Editing a minibinder against a pyridoxamine 5'-phosphate oxidase N-terminal domain protein

The binder covers a surface of strands, loops and short helices on a pyridoxamine 5'-phosphate oxidase N-terminal domain-containing protein from Actinomycetes. All structures and outcomes here come from computation, and no affinity has been measured.

Target sequence: MSADTTGDSTTPQTSLGPFSSPGAAPTPWEATEWALRRTQKFQLCTVRRDGRPHVTPLLAIWAFGAMWFTTGDSEQKAKNLSANPYCALTTGTDTLTRMDYVIEGTASLVTDQATRQTVATAFEQAYGWHLTREDGTWYRLGDAVRTGTVQLYRVQPDKGFAFATGTHSSQTRYRWS

Starting binder, 76 residues: SSSLVAQMTEEQIYAFLMFLAGYAYGVEFDNDDDDDDDNEEFLRSLKQLAKEAKEKNLTEEEFFDKLLEILRRRNR

Predicted complex (target, then binder):
């Protein structure tokens, strides 16, 4: 095994929260995972050394049972995580009729090349259409990951949530042991 | 087909670089321990790249190679 991403895919324990509409069913993890794979922008929440929250939008992906994002080592999110690895990623919408997702977990810096290579390919697959050219060629984020030009973080999930809103609302919690 | 920069004004190239820096590469302008001179130097480098890209009609490969170099300098 060359990459630290295989075998990390576990199905969390799913439960329906008590503030759901009568008769609601939990959102199956498979549906939430499908949505996370297709989400192209997240809000990353970290904790400053003084305890104040820090939130910043960024590109991130769900792959191999984890969330992944990139940053330079001098950026606020990287400083926060070096002192406190707890973080969350959320998708939030601007309407009352959509799903909102949250992944809470622990961030760690990826140091091995095999993982960088595997995850770089996943970034390329996720964001191929974000490039400014008509053919959909994306701007070299995968290369930045492969070469270590940016740091790559892996967020191991601990809890997740799906919030369905509208006329039939539900709240679902996912727990990784 | 046309290079990325041939279809854009210098201002549009600079705006594109701002999007890439912030969202794709995770650059933040507001850091608790940040030296404002470092951010000014980074922004100056991106502005210069936008100008150079337009003046020299840089290829896409040249443009992104230069962008990655600017990121390396910021990230050490």
């Amino acid at each position: 095994m060359s990459a630290d991403t295989t075998g990390d895919s576990t199905t969390p324990q799913t439960s329906l929260g008590p503030f759901s509409s009568p008769g609601a069913a939990p959102t199956p993890w498979e549906a939430t995972e499908w949505a996370l794979r297709r989400t192209q922008k997240f809000q990353l929440c970290t904790v400053r050394r003084d305890g104040r929250p820090h939130v910043t939008p960024l590109l991130a992906i769900w792959a191999f049972g984890a969330m992944w994002f990139t940053t330079g080592d001098s950026e606020q999110k990287a400083k926060n995580l070096s002192a406190n690895p707890y973080c969350a990623l959320t998708t939030g919408t601007d309407t009352l009729t959509r799903m909102d997702y949250v992944i809470e977990g622990t961030a760690s810096l990826v140091t091995d090349q095999a993982t960088r290579q595997t995850v770089a390919t996943a970034f390329e697959q996720a964001y191929g259409w974000h490039l400014t050219r008509e053919d959909g060629t994306w701007y070299r984020l995968g290369d930045a990951v492969r070469t270590g030009t940016v740091q790559l973080y892996r967020v191991q999930p601990d809890k997740g949530f799906a919030f369905a809103t509208g006329t039939h609302s539900s709240q679902t919690r996912y727990r990784w042991s | 087909s046309s290079s990325l920069v041939a279809q854009m004004t210098e201002e549009q190239i600079y705006a594109f670089l701002m999007f890439l820096a912030g969202y794709a590469y995770g650059v933040e302008f507001d850091n608790d321990d940040d030296d404002d001179d470092d951010n000014e130097e980074f922004l100056r480098s991106l502005k210069q790249l936008a100008k150079e890209a337009k003046e020299k009609n840089l290829t896409e490969e040249e443009f992104f190679d230069k962008l990655l170099e600017i990121l390396r300098r910021r990230n050490r």

Each step edits the reference, meaning the best design so far, and is compared with it. Edited residues are the binder's, and their contact partners are the target's.

Step 1. Tyr25Val/Gly26Leu/Asn31Gln edits the end of helix 1 and the following loop. Tyr25 lies against target Tyr139, Leu141, Ala144 and Val150, the Gly26 backbone hydrogen-bonds to Lys77, and Asn31 touches Glu75 and Gln76. The binder is predicted to lose affinity. No reliable placement emerges, so contacts cannot explain the loss, and the start remains the reference.

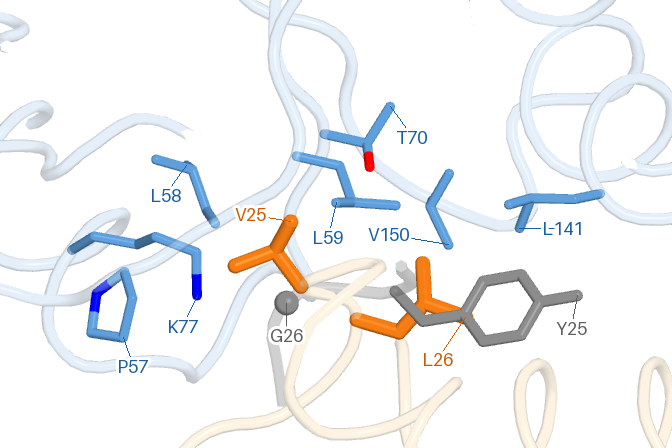
Tyr25Val/Gly26Leu near target Leu59, Lys77 and Val150, with old side chains gray, new ones orange and target residues blue. In every panel, a dashed line is a polar contact in that particular model; only those that persist from model to model count as bonds in the text.

Step 2. Tyr25Trp/Gly26Tyr enlarges both the aromatic ring and the glycine that bonds to target Lys77. The model has this binder holding less tightly. Trp25 keeps only Leu141 and Ala144, while Tyr26 settles on target residues 57–59. The binder shifts, and its Tyr23 loses a backbone bond with Leu59, which suggests crowding.

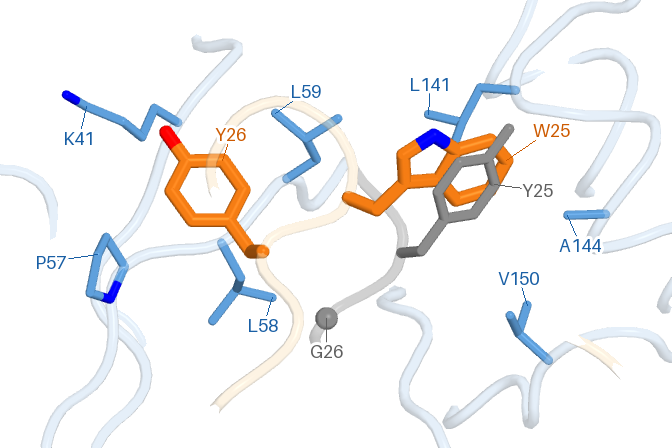
Tyr25Trp/Gly26Tyr near target Pro57, Leu59, Leu141 and Ala144.

Step 3. Tyr14Phe/Leu20Asn/Asn75Arg changes a tyrosine without steady contacts, a helix 1 leucine on target Tyr139, and a tail residue bonded to the Thr149 backbone. The combination appears detrimental to predicted binding. Asn20 adds Trp138 and Arg75 adds Gly148 and Val150, but the binder moves and sheds contacts elsewhere. An amide may be poorly suited to those aromatic neighbors.

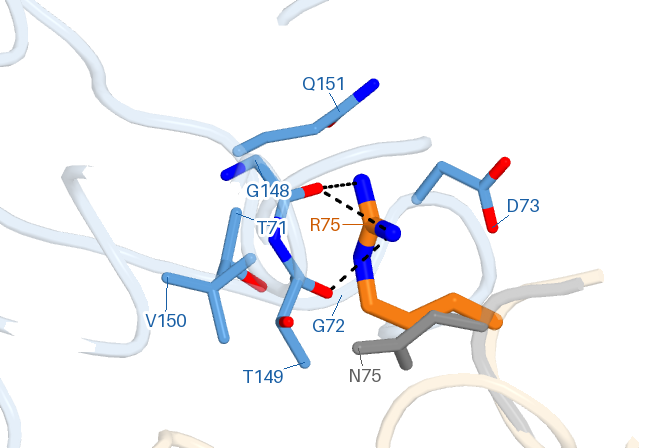
Asn75Arg near target Gly148, Thr149 and Val150.

Step 4. Glu28Met/Arg72Val replaces two charged residues. Loop residue Glu28 bonds to target His54 and the Gln76 and Lys77 backbones and pairs with Lys77's charge, while Arg72, in helix 3, bonds to Thr149. Computed affinity is reduced, and the model cannot place the binder with confidence. Neither hydrophobic replacement could reproduce those side-chain bonds, a plausible cause.

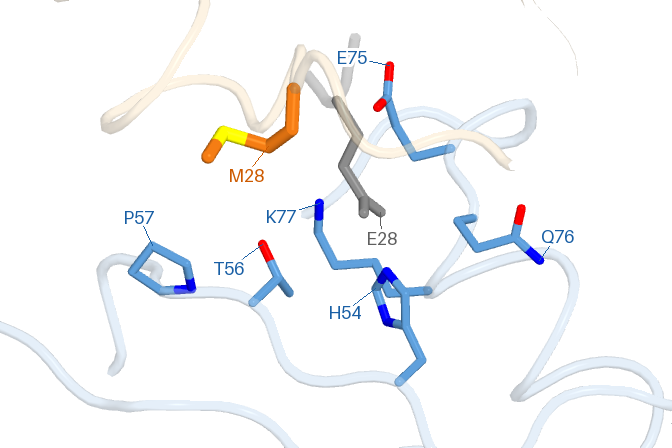
Glu28Met near target His54, Gln76 and Lys77.

Step 5. Tyr25Phe/Phe64Met/Asn75Gln removes the hydroxyl from the ring beside target Ala144 and Val150, replaces a helix 3 ring on Tyr139 and Arg140, and lengthens the amide bonded to Thr149. This yields a tighter predicted binder, which becomes the reference. Phe25 keeps Ala144 and Val150, Met64 keeps Arg140, and Gln75 switches to the Asp73 backbone. Binder Phe19 and Leu68 gain contacts too. A plain ring may suit the nonpolar patch, though the credit cannot be divided.

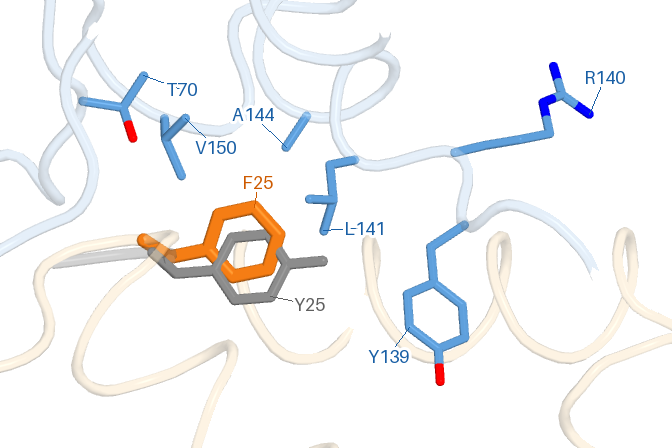
Tyr25Phe near target Leu141, Ala144 and Val150.

Step 6. Phe19Leu/Phe25Met/Arg74Glu replaces helix 1 rings on target Leu59/Leu131 and Ala144/Val150, and reverses a helix 3 charge paired with Glu75. Predicted binding becomes much weaker. Leu19 loses steady contact, Met25 touches Leu141 and Val150, and Glu74 now faces Glu75. Repulsion probably compounds the lost packing.

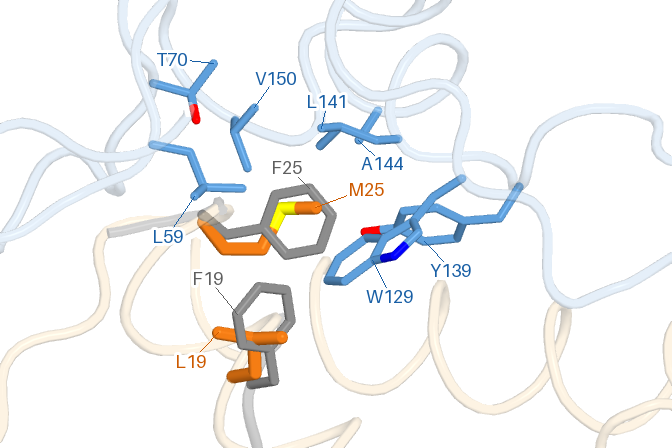
Phe25Met/Phe19Leu near target Leu59, Leu141 and Val150.

Step 7. Glu28Asp/Lys51Glu/Leu68Met shortens the acid at target Lys77, reverses a noncontacting helix 2 charge, and replaces a helix 3 leucine on Asp143, Ala144 and Thr149. Predicted affinity is about level with the reference, which stays. Met68 only grazes the target. Asp28 loses His54 but retains the salt bridge and backbone bonds, so the carboxylate may matter more than its reach.

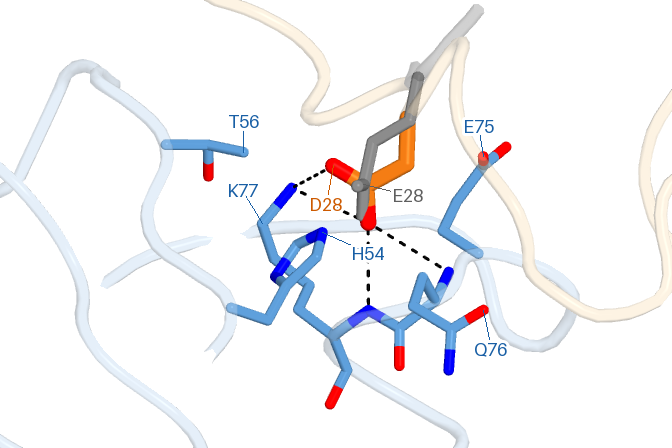
Glu28Asp near target His54, Gln76 and Lys77.

Step 8. Phe16Tyr/Arg72His/Arg74Asn alters a helix 1 ring on target Tyr139 and the arginines at Thr149 and Glu75. The binder is expected to hold far less tightly. Tyr16 moves to Leu131 and Trp138, while His72 and Asn74 scarcely reach their partners. As in step 6, the Glu75 salt bridge disappears, making it a likely contributor.

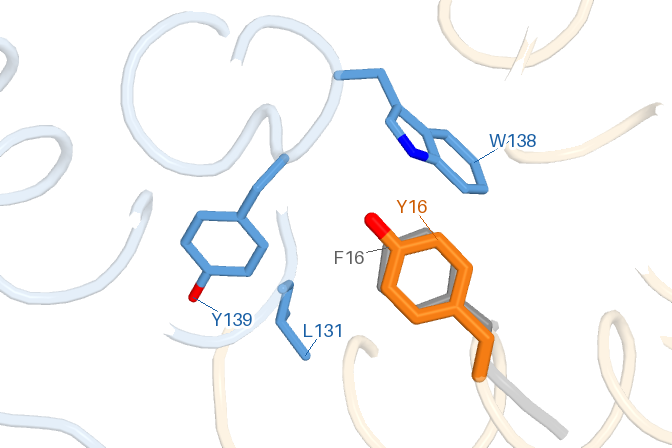
Phe16Tyr near target Leu131, Trp138 and Tyr139.

Step 9. Ala24Ile/Glu60Leu/Leu71Phe changes a helix 1 alanine on target Leu59 that is backbone-bonded to Thr70, plus helix 3 residues that brush Trp138/Tyr139 and rest on Thr149. The edits appear highly detrimental to modelled binding. Ile24 adds Trp129 and Trp138, and Leu60 rests on Tyr139, but Phe71 hardly meets Thr149. Binder Phe19, Asp32 and Leu68 each lose a contact, perhaps because the added bulk disturbs the fit.

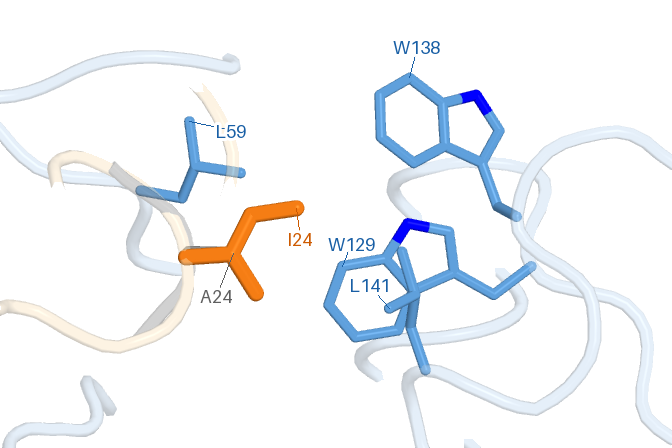
Ala24Ile near target Leu59, Trp129 and Trp138.

Step 10. Ser3Phe/Phe25Val/Asn31Tyr edits a free N-terminal serine, the ring on target Ala144 and Val150, and an amide now bonded to Lys79. Predicted affinity is sharply reduced. Phe3 finds Thr132, but Tyr31 has no steady partner. Val25 gains backbone bonds to Thr70 and Thr71 yet loses Ala144, and may be too short to fill the patch.

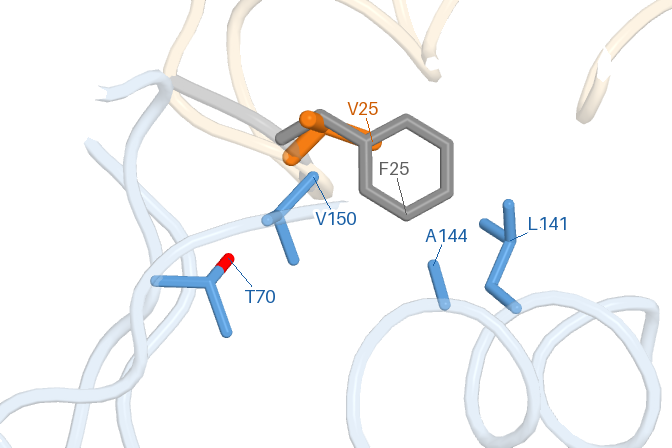
Phe25Val near target Thr70, Ala144 and Val150.

Step 11. Phe16Gln/Asp38Arg replaces the ring on target Tyr139 and a helix 2 acid without steady contacts. The result is a tighter binder in the model, and the new reference. Gln16 only skims Leu131, while Arg38 hydrogen-bonds to Ser74. A positive charge near target Asp73 and Glu75 plausibly helps, though neither edit is tested alone.

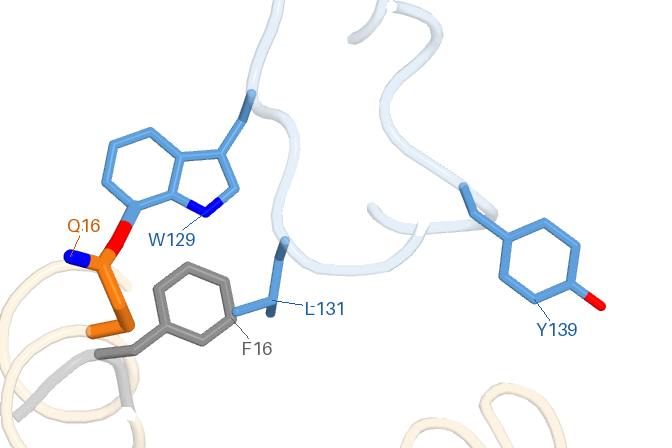
Phe16Gln near target Trp129, Leu131 and Tyr139.

Step 12. Gly22Val/Glu60Asp/Glu61Asn changes a noncontacting helix 1 glycine and two helix 3 acids, one on target Thr132 and Tyr139, the other brushing Arg140. Predicted binding grows stronger, and this design becomes the reference. Val22 still has no partner and Asp60 grazes Arg133, but Asn61 hydrogen-bonds to Tyr139 and Arg140. Those bonds offer the most visible explanation.

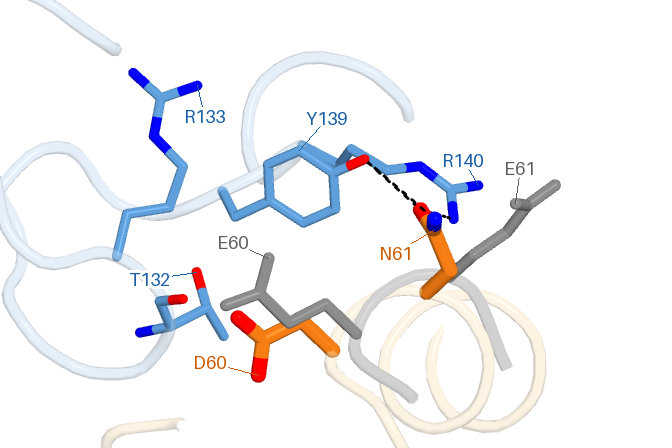
Glu60Asp/Glu61Asn near target Arg133, Tyr139 and Arg140.

Step 13. Ser2Asn/Gln7Lys/Arg73Lys edits two N-terminal residues and one in helix 3, none steadily touching the target. Computed affinity roughly matches the reference, which is kept. The replacements make no lasting contacts either, presumably the reason so little changes.

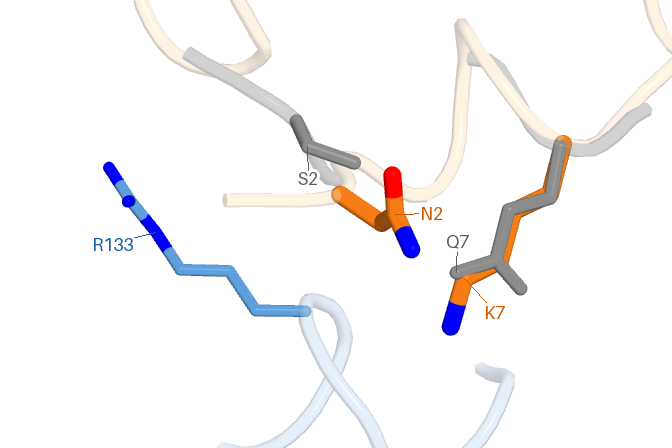
Gln7Lys/Ser2Asn, shown with target Arg133.

Step 14. Asp32Ser/Phe63Tyr/Leu68Lys replaces a loop acid paired with target Arg48 and Arg52, a helix 3 ring on Leu131, and the leucine on Asp143 and Ala144. The model leaves the binder holding much less tightly. Ser32 merely brushes Gln76, Tyr63 loses contact, and Lys68 pairs with Asp143. Binder Asp33 takes over both arginines, but these new salt bridges apparently cannot offset the lost packing and hydrogen bonds.

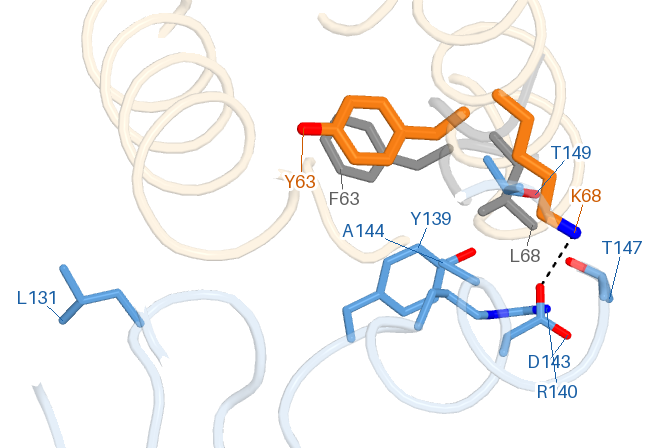
Leu68Lys/Phe63Tyr near target Leu131, Asp143 and Ala144.

Step 15. Gln16Leu/Gly26Gln/Arg76Phe changes a glutamine now resting on target Leu131, the glycine bonded to Lys77, and the terminal residue, backbone-bonded to Asp73. The set appears detrimental to predicted binding. Leu16 grazes Leu131 and Phe76 keeps its bond. Gln26 reaches Leu58, Leu59 and Thr70, while binder Tyr23 loses its Leu59 backbone bond, as in step 2. A side chain at 26 probably displaces it.

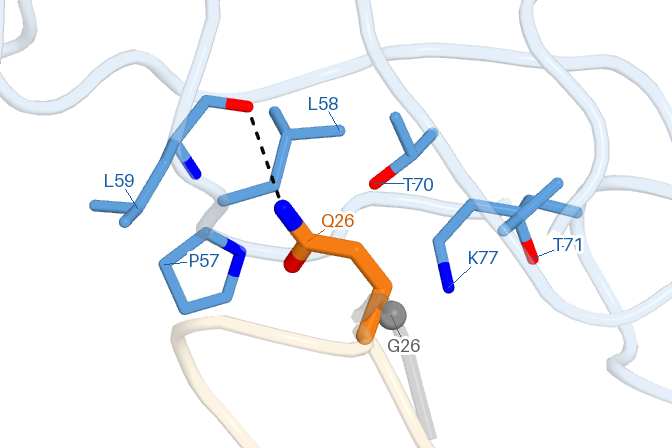
Gly26Gln near target Leu58, Leu59 and Thr70.

The best design is that of step 12, carrying the edits of steps 5, 11 and 12. It is predicted to bind far better than the start, with a confidently modelled interface.

Final binder: SSSLVAQMTEEQIYAQLMFLAVYAFGVEFDNDDDDDDRNEEFLRSLKQLAKEAKEKNLTDNEFMDKLLEILRRRQR

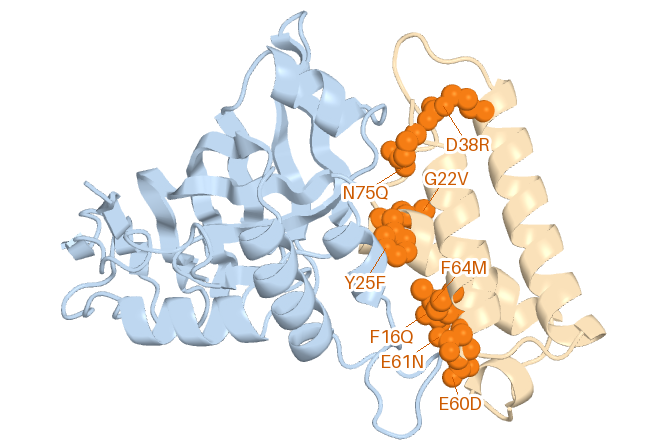
The final complex, with the target pale blue, the binder pale orange and side chains that differ from the start as orange spheres.

Because edits come in groups, preferences at single positions are inferences. The predictions favor a compact end to binder helix 1: Tyr23 bonded to the backbone of target Leu59, alanine at 24, phenylalanine at 25 against Ala144 and Val150, and glycine at 26. Binder Phe19, Leu20 and Phe63 supply nonpolar packing around target Trp129, Leu131 and Trp138, with Met64 and Leu68 along helix 3.

On the polar side, the predictions favor an acid at binder 28 for target Lys77, aspartate at 32 for Arg48 and Arg52, and arginines at 38 and 74 for Glu75. Binder Asn31, Asn61 and Arg72 provide hydrogen bonds to target Gln76, Tyr139/Arg140 and Thr149, respectively. The models disfavor designs that add bulk at 24 or 26, put valine, methionine or tryptophan at 25, or remove the charges at 28, 32 or 74.